# Mutating a helical minibinder against Flavobacterium thioredoxin

The binder covered a patch of Flavobacterium thioredoxin where largely nonpolar loops run between a helix and a stretch of β-sheet, with arginines at the margins. All structures and binding effects described here came from calculation rather than experiment.

Target sequence: MTKAEIDNYSSILLLISTERCSVCVALDQRLKPWIQEKFPNLEYRKIKLEDFPILRGDLMVFSAPVILLFQNGREVFRKAGVFSLEQTFEEINRSMMG

Starting binder, 88 residues: PDEEELIEFVKELLEDKEKRKLFKKFLKYLESFGPDNLPSQSNAFKNFLQWLYEKKGEYEKAELAEKAFSKSDYSLFKKIIKIIKKKQ

Structure prediction before any mutation:
């Protein structure tokens, strides 16, 4: 996946992961079914950063987990470090409905 | 490497225009971590420095950054960020 591909979606949510991120696995298990149910038109991708090292600089991401929402090539929000999944759901709702 | 050497290491980074620009973008990324996220912030800082120096072909400096910030003592990270914010 490239930055140009990300920019082509009307909306896309990225979960940035690494090779050994158990929190990322748990987040994916919660995010994927929730998005499929609530916003089936929201593209969702789990990105293993080791597979796409150029995205580190293109997205300014240097840790995992990180969640990013893009709409029409613009970053709407990101969550990094330790964060509330409930607040993340709320931010996705707000961004998709607004 | 001792604390003063590592502080000087970061100060030298800020003297280069391209590195300083990228570092300012990284500081904005740190704002996304929320409060009380020192372990995650310090790890991200280590990874950013490694990426930055590798991008510039300065592999010895990338290795120094990894060694300096791989410890679970975050006092050095806190001191460096405080110094940089005072220069802003």
């Amino acid at each position: 996946m490239t930055k140009a591909e990300i920019d082509n979606y009307s909306s896309i949510l990225l979960l940035i992961s690494t090779e050994r991120c158990s929190v990322c696995v748990a987040l994916d298990q919660r995010l994927k079914p929730w998005i499929q149910e609530k916003f089936p038109n929201l593209e969702y991708r789990k990105i293993k950063l080791e597979d796409f090292p150029i995205l580190r600089g293109d997205l300014m991401v240097f840790s995992a987990p990180v969640i990013l929402l893009f709409q029409n090539g613009r970053e709407v929000f990101r969550k990094a470090g330790v964060f509330s999944l409930e607040q993340t759901f709320e931010e996705i709702n707000r961004s998709m409905m607004g | 490497p001792d604390e003063e050497e590592l502080i000087e290491f970061v100060k030298e980074l800020l003297e280069d225009k391209e590195k300083r620009k990228l570092f300012k973008k990284f500081l904005k990324y740190l704002e996304s971590f929320g409060p009380d996220n020192l372990p995650s912030q310090s790890n991200a800082f280590k990874n950013f420095l490694q990426w930055l120096y590798e991008k510039k072909g300065e592999y010895e400096k990338a290795e120094l950054a990894e060694k300096a910030f791989s410890k679970s003592d975050y006092s050095l990270f806190k001191k460096i960020i405080k110094i940089i914010k005072k220069k802003q």

The binder's second and third helices and the loop between them faced the target. Each variant was built on, and compared with, the best design up to that point, called the parent sequence. Mutations always refer to the binder.

## Y29L/E54Q

Y29, in helix 2, lay against target V61, F62 and R78 and hydrogen-bonded to S63 and the F62 backbone; E54 had no steady partner. Predicted binding was weaker. L29 reached only target R78, and binder K25 and A44 lost their contacts too. Leucine probably covered too little of the surface tyrosine had occupied.

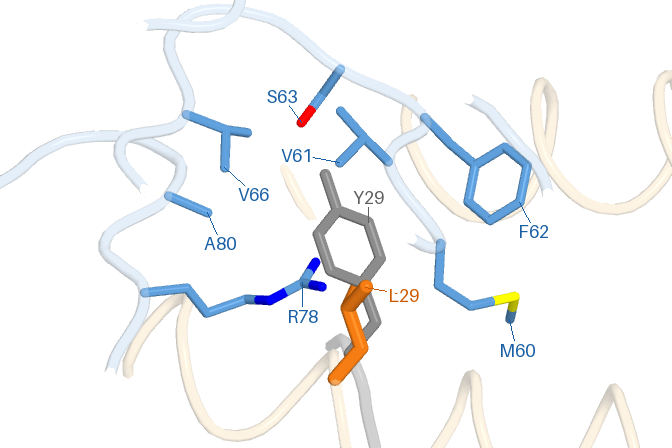
Y29L near target V61, F62, S63 and R78, with the old side chain gray, the new one orange and target residues blue. Here and below, any dashes link polar atoms that lie close in one sampled model; only those that persist from model to model count as bonds in the text.

## F33Y/N47S/W51Y

F33 rested on target A80 and G81, N47 on F62 with a hydrogen bond to its backbone, and W51 on R56, G57 and F62. This variant was a far poorer predicted binder. It had no reliable pose, so blame could not be divided, though shrinking two neighbors of target F62 may have been costly.

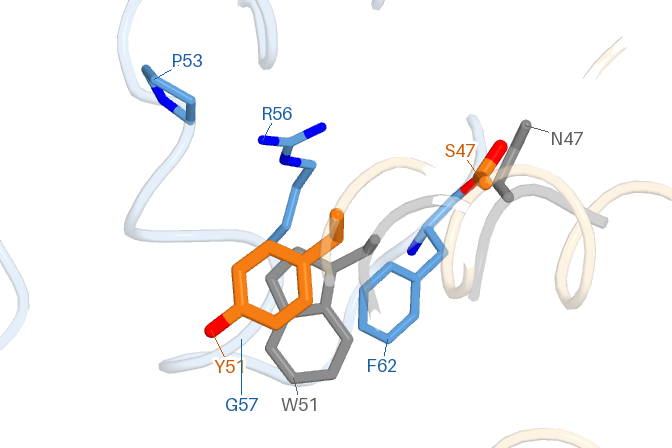
W51Y and N47S beside target R56, G57 and F62.

## F33K/F48I

These mutations removed the rings covering target A80 and G81 (F33) and M60 and F62 (F48). By the model, binding became much less likely. No dependable placement emerged; lysine and isoleucine presumably substituted poorly for flat nonpolar faces.

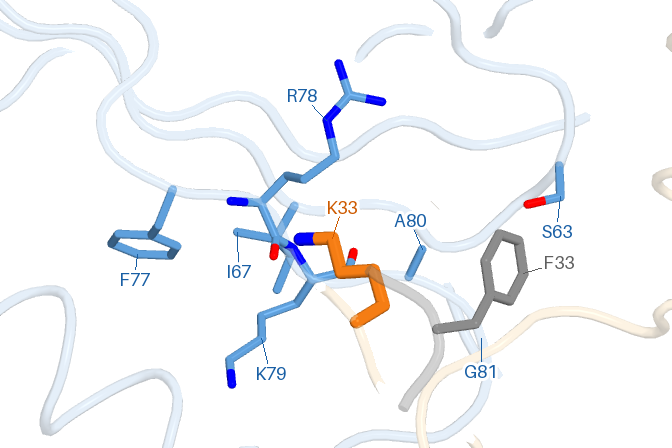
F33K near target A80 and G81, with the variant overlaid on the earlier design's pose.

## K86A/K87A

Neither lysine, both in helix 5, touched the target steadily. The variant was a better predicted binder and became the parent sequence. The alanines made no contacts either, but binder E54 gained a salt bridge to target R56, while Y29 left target V61 and A44 left F62. Any effect was probably indirect, perhaps through reduced positive charge.

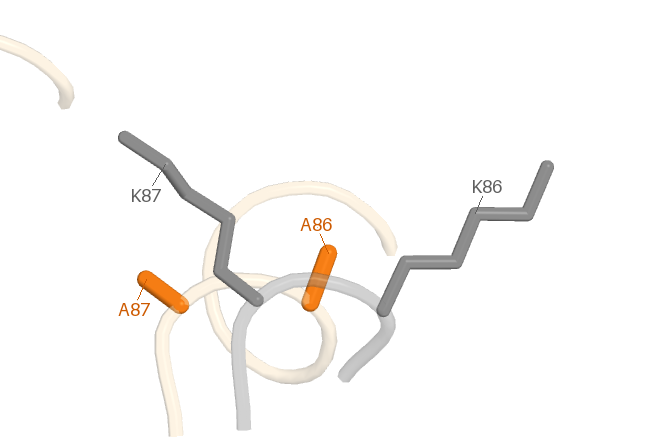
K86A and K87A, with the old binder overlaid on the new pose and no target residue close enough to draw.

## Y29F/Q50V/K67R

Y29 still contacted target F62, S63 and R78, whereas Q50 and K67 had no lasting contacts. The combination was expected to reduce affinity. F29 lay on target M60 and R78, without tyrosine's hydrogen bonds, and the E54 salt bridge disappeared. Either loss may have mattered.

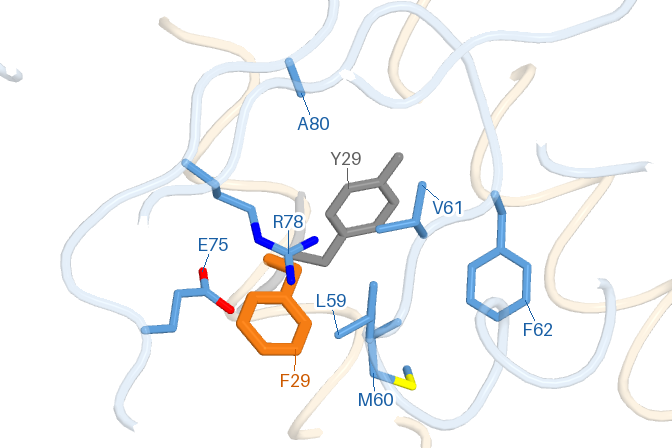
Y29F among target M60, F62 and R78.

## K19M/Y29F/S40P

The same tyrosine was replaced along with K19, which had no steady partner, and S40, which grazed target G81 and V82. Predicted binding was much weaker. F29 now met target V61, F62 and V66, P40 brushed S63, and binder S32 lost target R78. Proline may have disturbed helix 3, though its effect was not isolated.

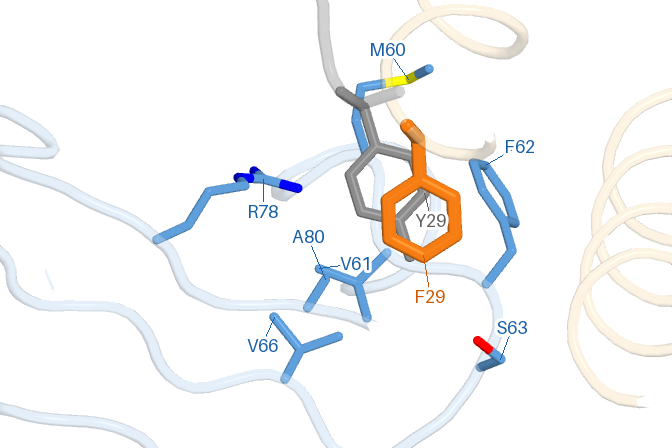
Y29F near target V61, F62 and V66.

## Y29R/N37Q

Y29 had been hydrogen-bonded to target F62 and S63, while loop residue N37 only skimmed A80, G81 and V82. The model judged this variant more likely to bind, and it became the parent sequence. Q37 settled against target G81 and V82 and hydrogen-bonded to the V82 backbone. R29 lay against target R78 despite their like charges, so glutamine's extra reach was the more plausible, though unproven, explanation.

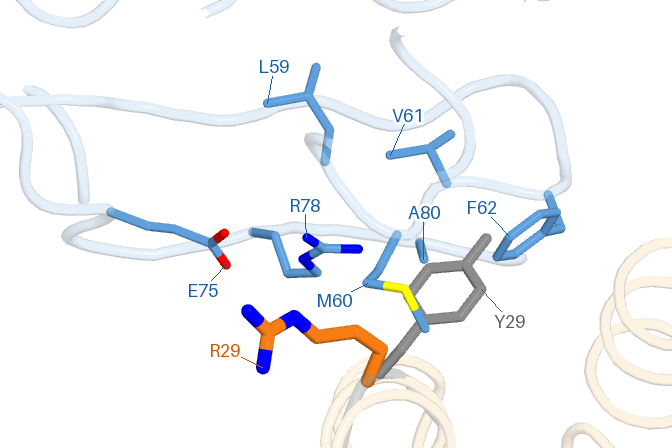
Y29R near target M60, F62 and R78.

## R29F/Q41M

R29 sat beside target R78, and Q41 had no persistent contact. The pair was expected to reduce affinity sharply. F29 contacted target V66 and A80, binder S32 shifted from R78 to A80, and the E54 salt bridge broke. Relieving the charge repulsion apparently did not offset this rearrangement.

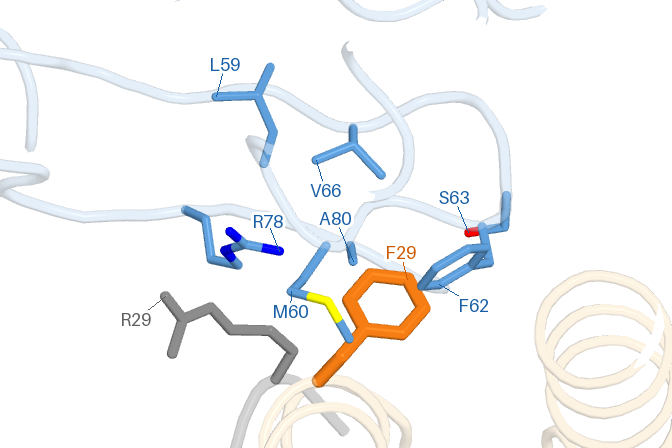
R29F near target V66, R78 and A80.

## R29F/Q37N/S40P

Here R29 adjoined target R78, Q37 held the V82 backbone, and S40 just reached G81. The result was a much poorer predicted binder, with no trustworthy pose. Shortening residue 37 and introducing proline could both have unsettled the approach to target G81 and V82.

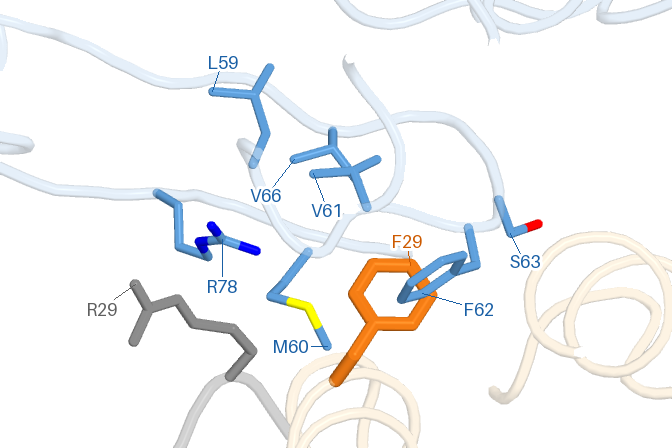
R29F with target V61, F62, V66 and R78.

## K19M/R29F/F45L

Of these residues, only R29 touched the target steadily, at R78. Predicted binding was stronger, and this variant became the parent sequence. F29 spread across target V61, F62, V66, R78 and A80, and binder S32 formed a backbone-to-backbone hydrogen bond with A80. M19 and L45 stayed out of the interface. Because earlier F29 variants had fared worse, the ring's fit seemed to depend on its surroundings; F45L may have adjusted the helix packing, but it was never tried alone.

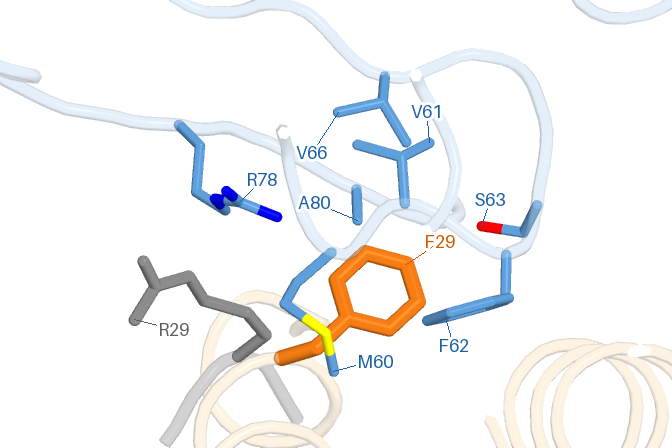
R29F among target V61, F62, V66, R78 and A80.

## L22E/A44V/F48Y

L22 lay on target M60, F48 on F62, and A44 lightly touched F62 and S63. The model found binding far less likely and could not place the binder with confidence. A charge beside methionine, or added bulk around target F62, could have been responsible.

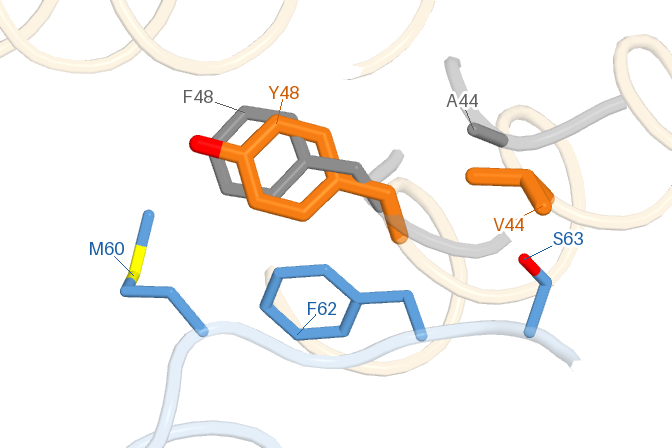
F48Y and A44V beside target M60, F62 and S63.

## F33L/Q37Y

F33 covered target A80 and G81, and Q37 engaged G81 and V82. Predicted affinity fell steeply. L33 kept only A80, Y37 found no steady partner, and binder F29 lost target V66, R78 and A80. The binder's loop seemed to help seat helix 2 as well as making its own contacts.

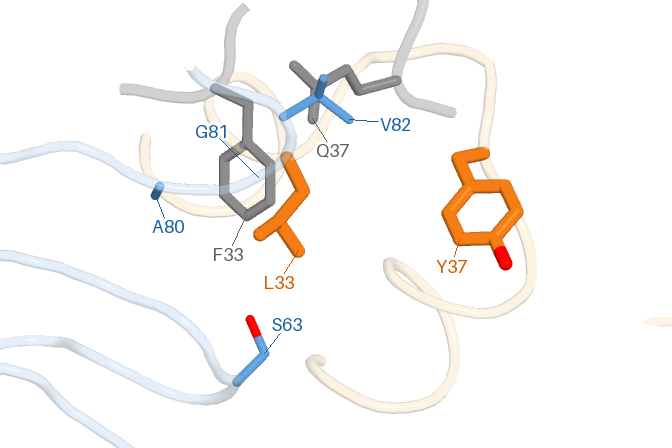
F33L and Q37Y near target A80, G81 and V82.

## F33W/E54Q

F33 sat on target A80 and G81, and E54 paired with R56. This was a far poorer predicted binder, and its pose was uncertain. Tryptophan may have been too large, and neutral glutamine could not preserve the salt bridge.

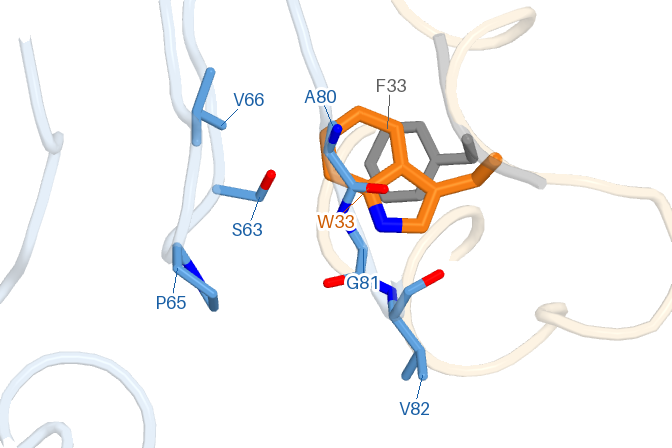
F33W near target A80, G81 and V82, with the variant overlaid on the earlier design's pose.

## F26L/S32R

F26 contacted target F62, while S32 lay against R78 and bonded to the A80 backbone. These mutations were expected to reduce affinity greatly. No reliable complex emerged, but losing a ring beside target F62 and putting a long cation near R78 were both plausible causes.

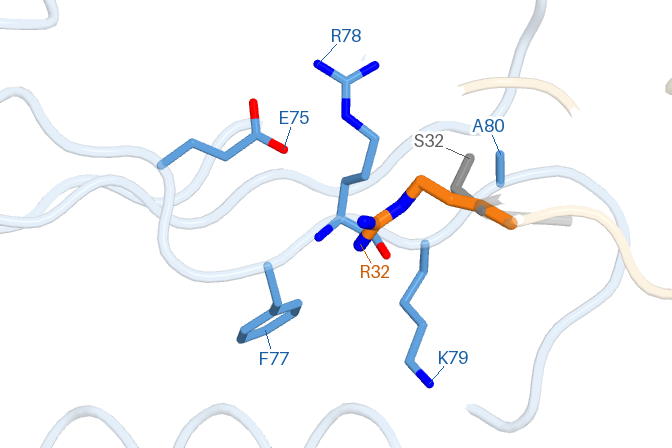
S32R near target R78, K79 and A80, with the variant overlaid on the earlier design's pose.

## F29W/F33L

Together these phenylalanines spanned the target from V61 and F62 to A80 and G81. By the model, the variant was much less likely to bind. Its placement was unresolved; enlarging one side chain while shrinking the other probably spoiled the fit.

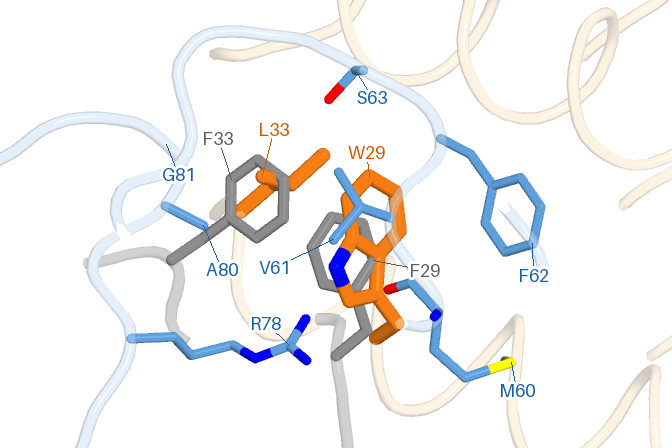
F29W and F33L with target F62, R78, A80 and G81.

## S40F/F48Y

S40 made glancing contact with target G81, and F48 rested on F62. Predicted binding weakened greatly. Yet F40 lay against target G81 and V82 and Y48 kept F62, while binder F29 exchanged A80 for M60. These contacts did not readily explain so large a drop.

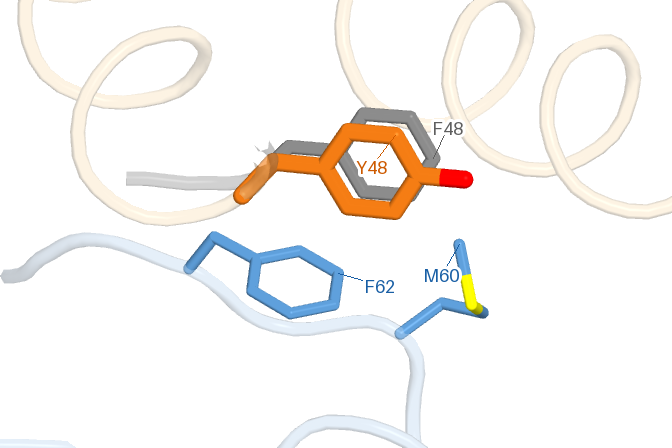
F48Y beside target M60 and F62.

## F33W/S40Q/F48I

F33 and S40 bordered target G81, with F33 also on A80, and F48 contacted F62. The variant was a much poorer predicted binder and lacked a credible pose. As before, reshaping residues 33 and 48 together may have undermined the nonpolar contact.

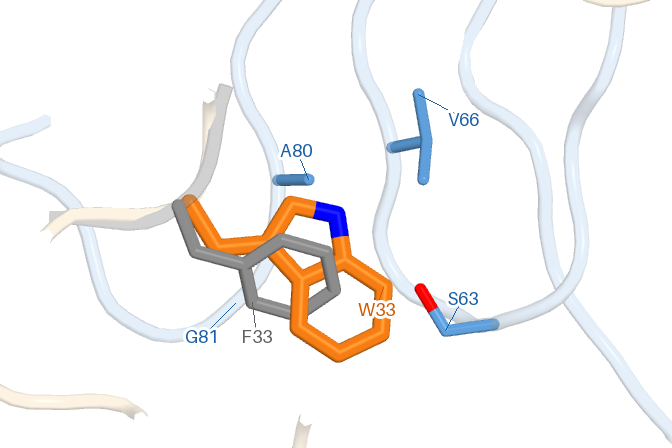
F33W near target S63, A80 and G81, with the variant overlaid on the earlier design's pose.

## What this target wants

The best design carried K19M/Y29F/N37Q/F45L/K86A/K87A relative to the start. It was a far better predicted binder, with a confidently modelled interface.

Final sequence: PDEEELIEFVKELLEDKEMRKLFKKFLKFLESFGPDQLPSQSNALKNFLQWLYEKKGEYEKAELAEKAFSKSDYSLFKKIIKIIKAAQ

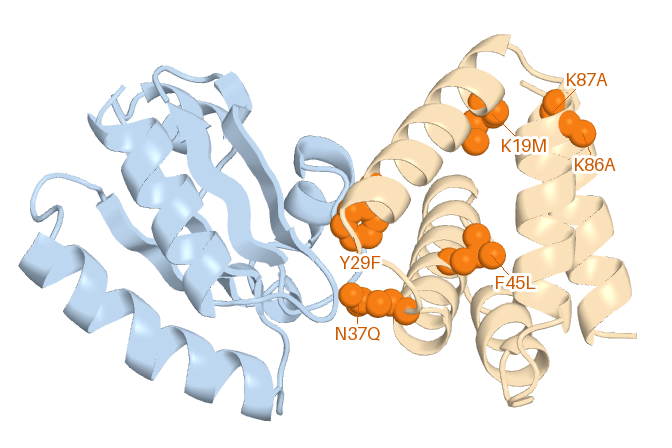
The final complex, with the target pale blue, the binder pale orange and side chains that differ from the start as orange spheres.

The predictions favored an aromatic enclosure around target F62, built from binder F26, F29, F48 and W51, with N47 hydrogen-bonding to its backbone. Binder L22 and K25 covered target M60. Along target A80 to V82, they favored a small residue at binder position 32 to allow backbone pairing, phenylalanine at 33, and glutamine at 37 to reach the V82 backbone. An acid at binder position 54 complemented target R56. Position 29 depended on context: arginine was tolerated, and phenylalanine made broad contact in the variant that also carried M19, Q37 and L45.

The predictions argued against replacing binder F33 or F48, placing proline or larger side chains at 40, and introducing charge at 22 or 32. All these mutations came in combinations, so their individual costs remained uncertain.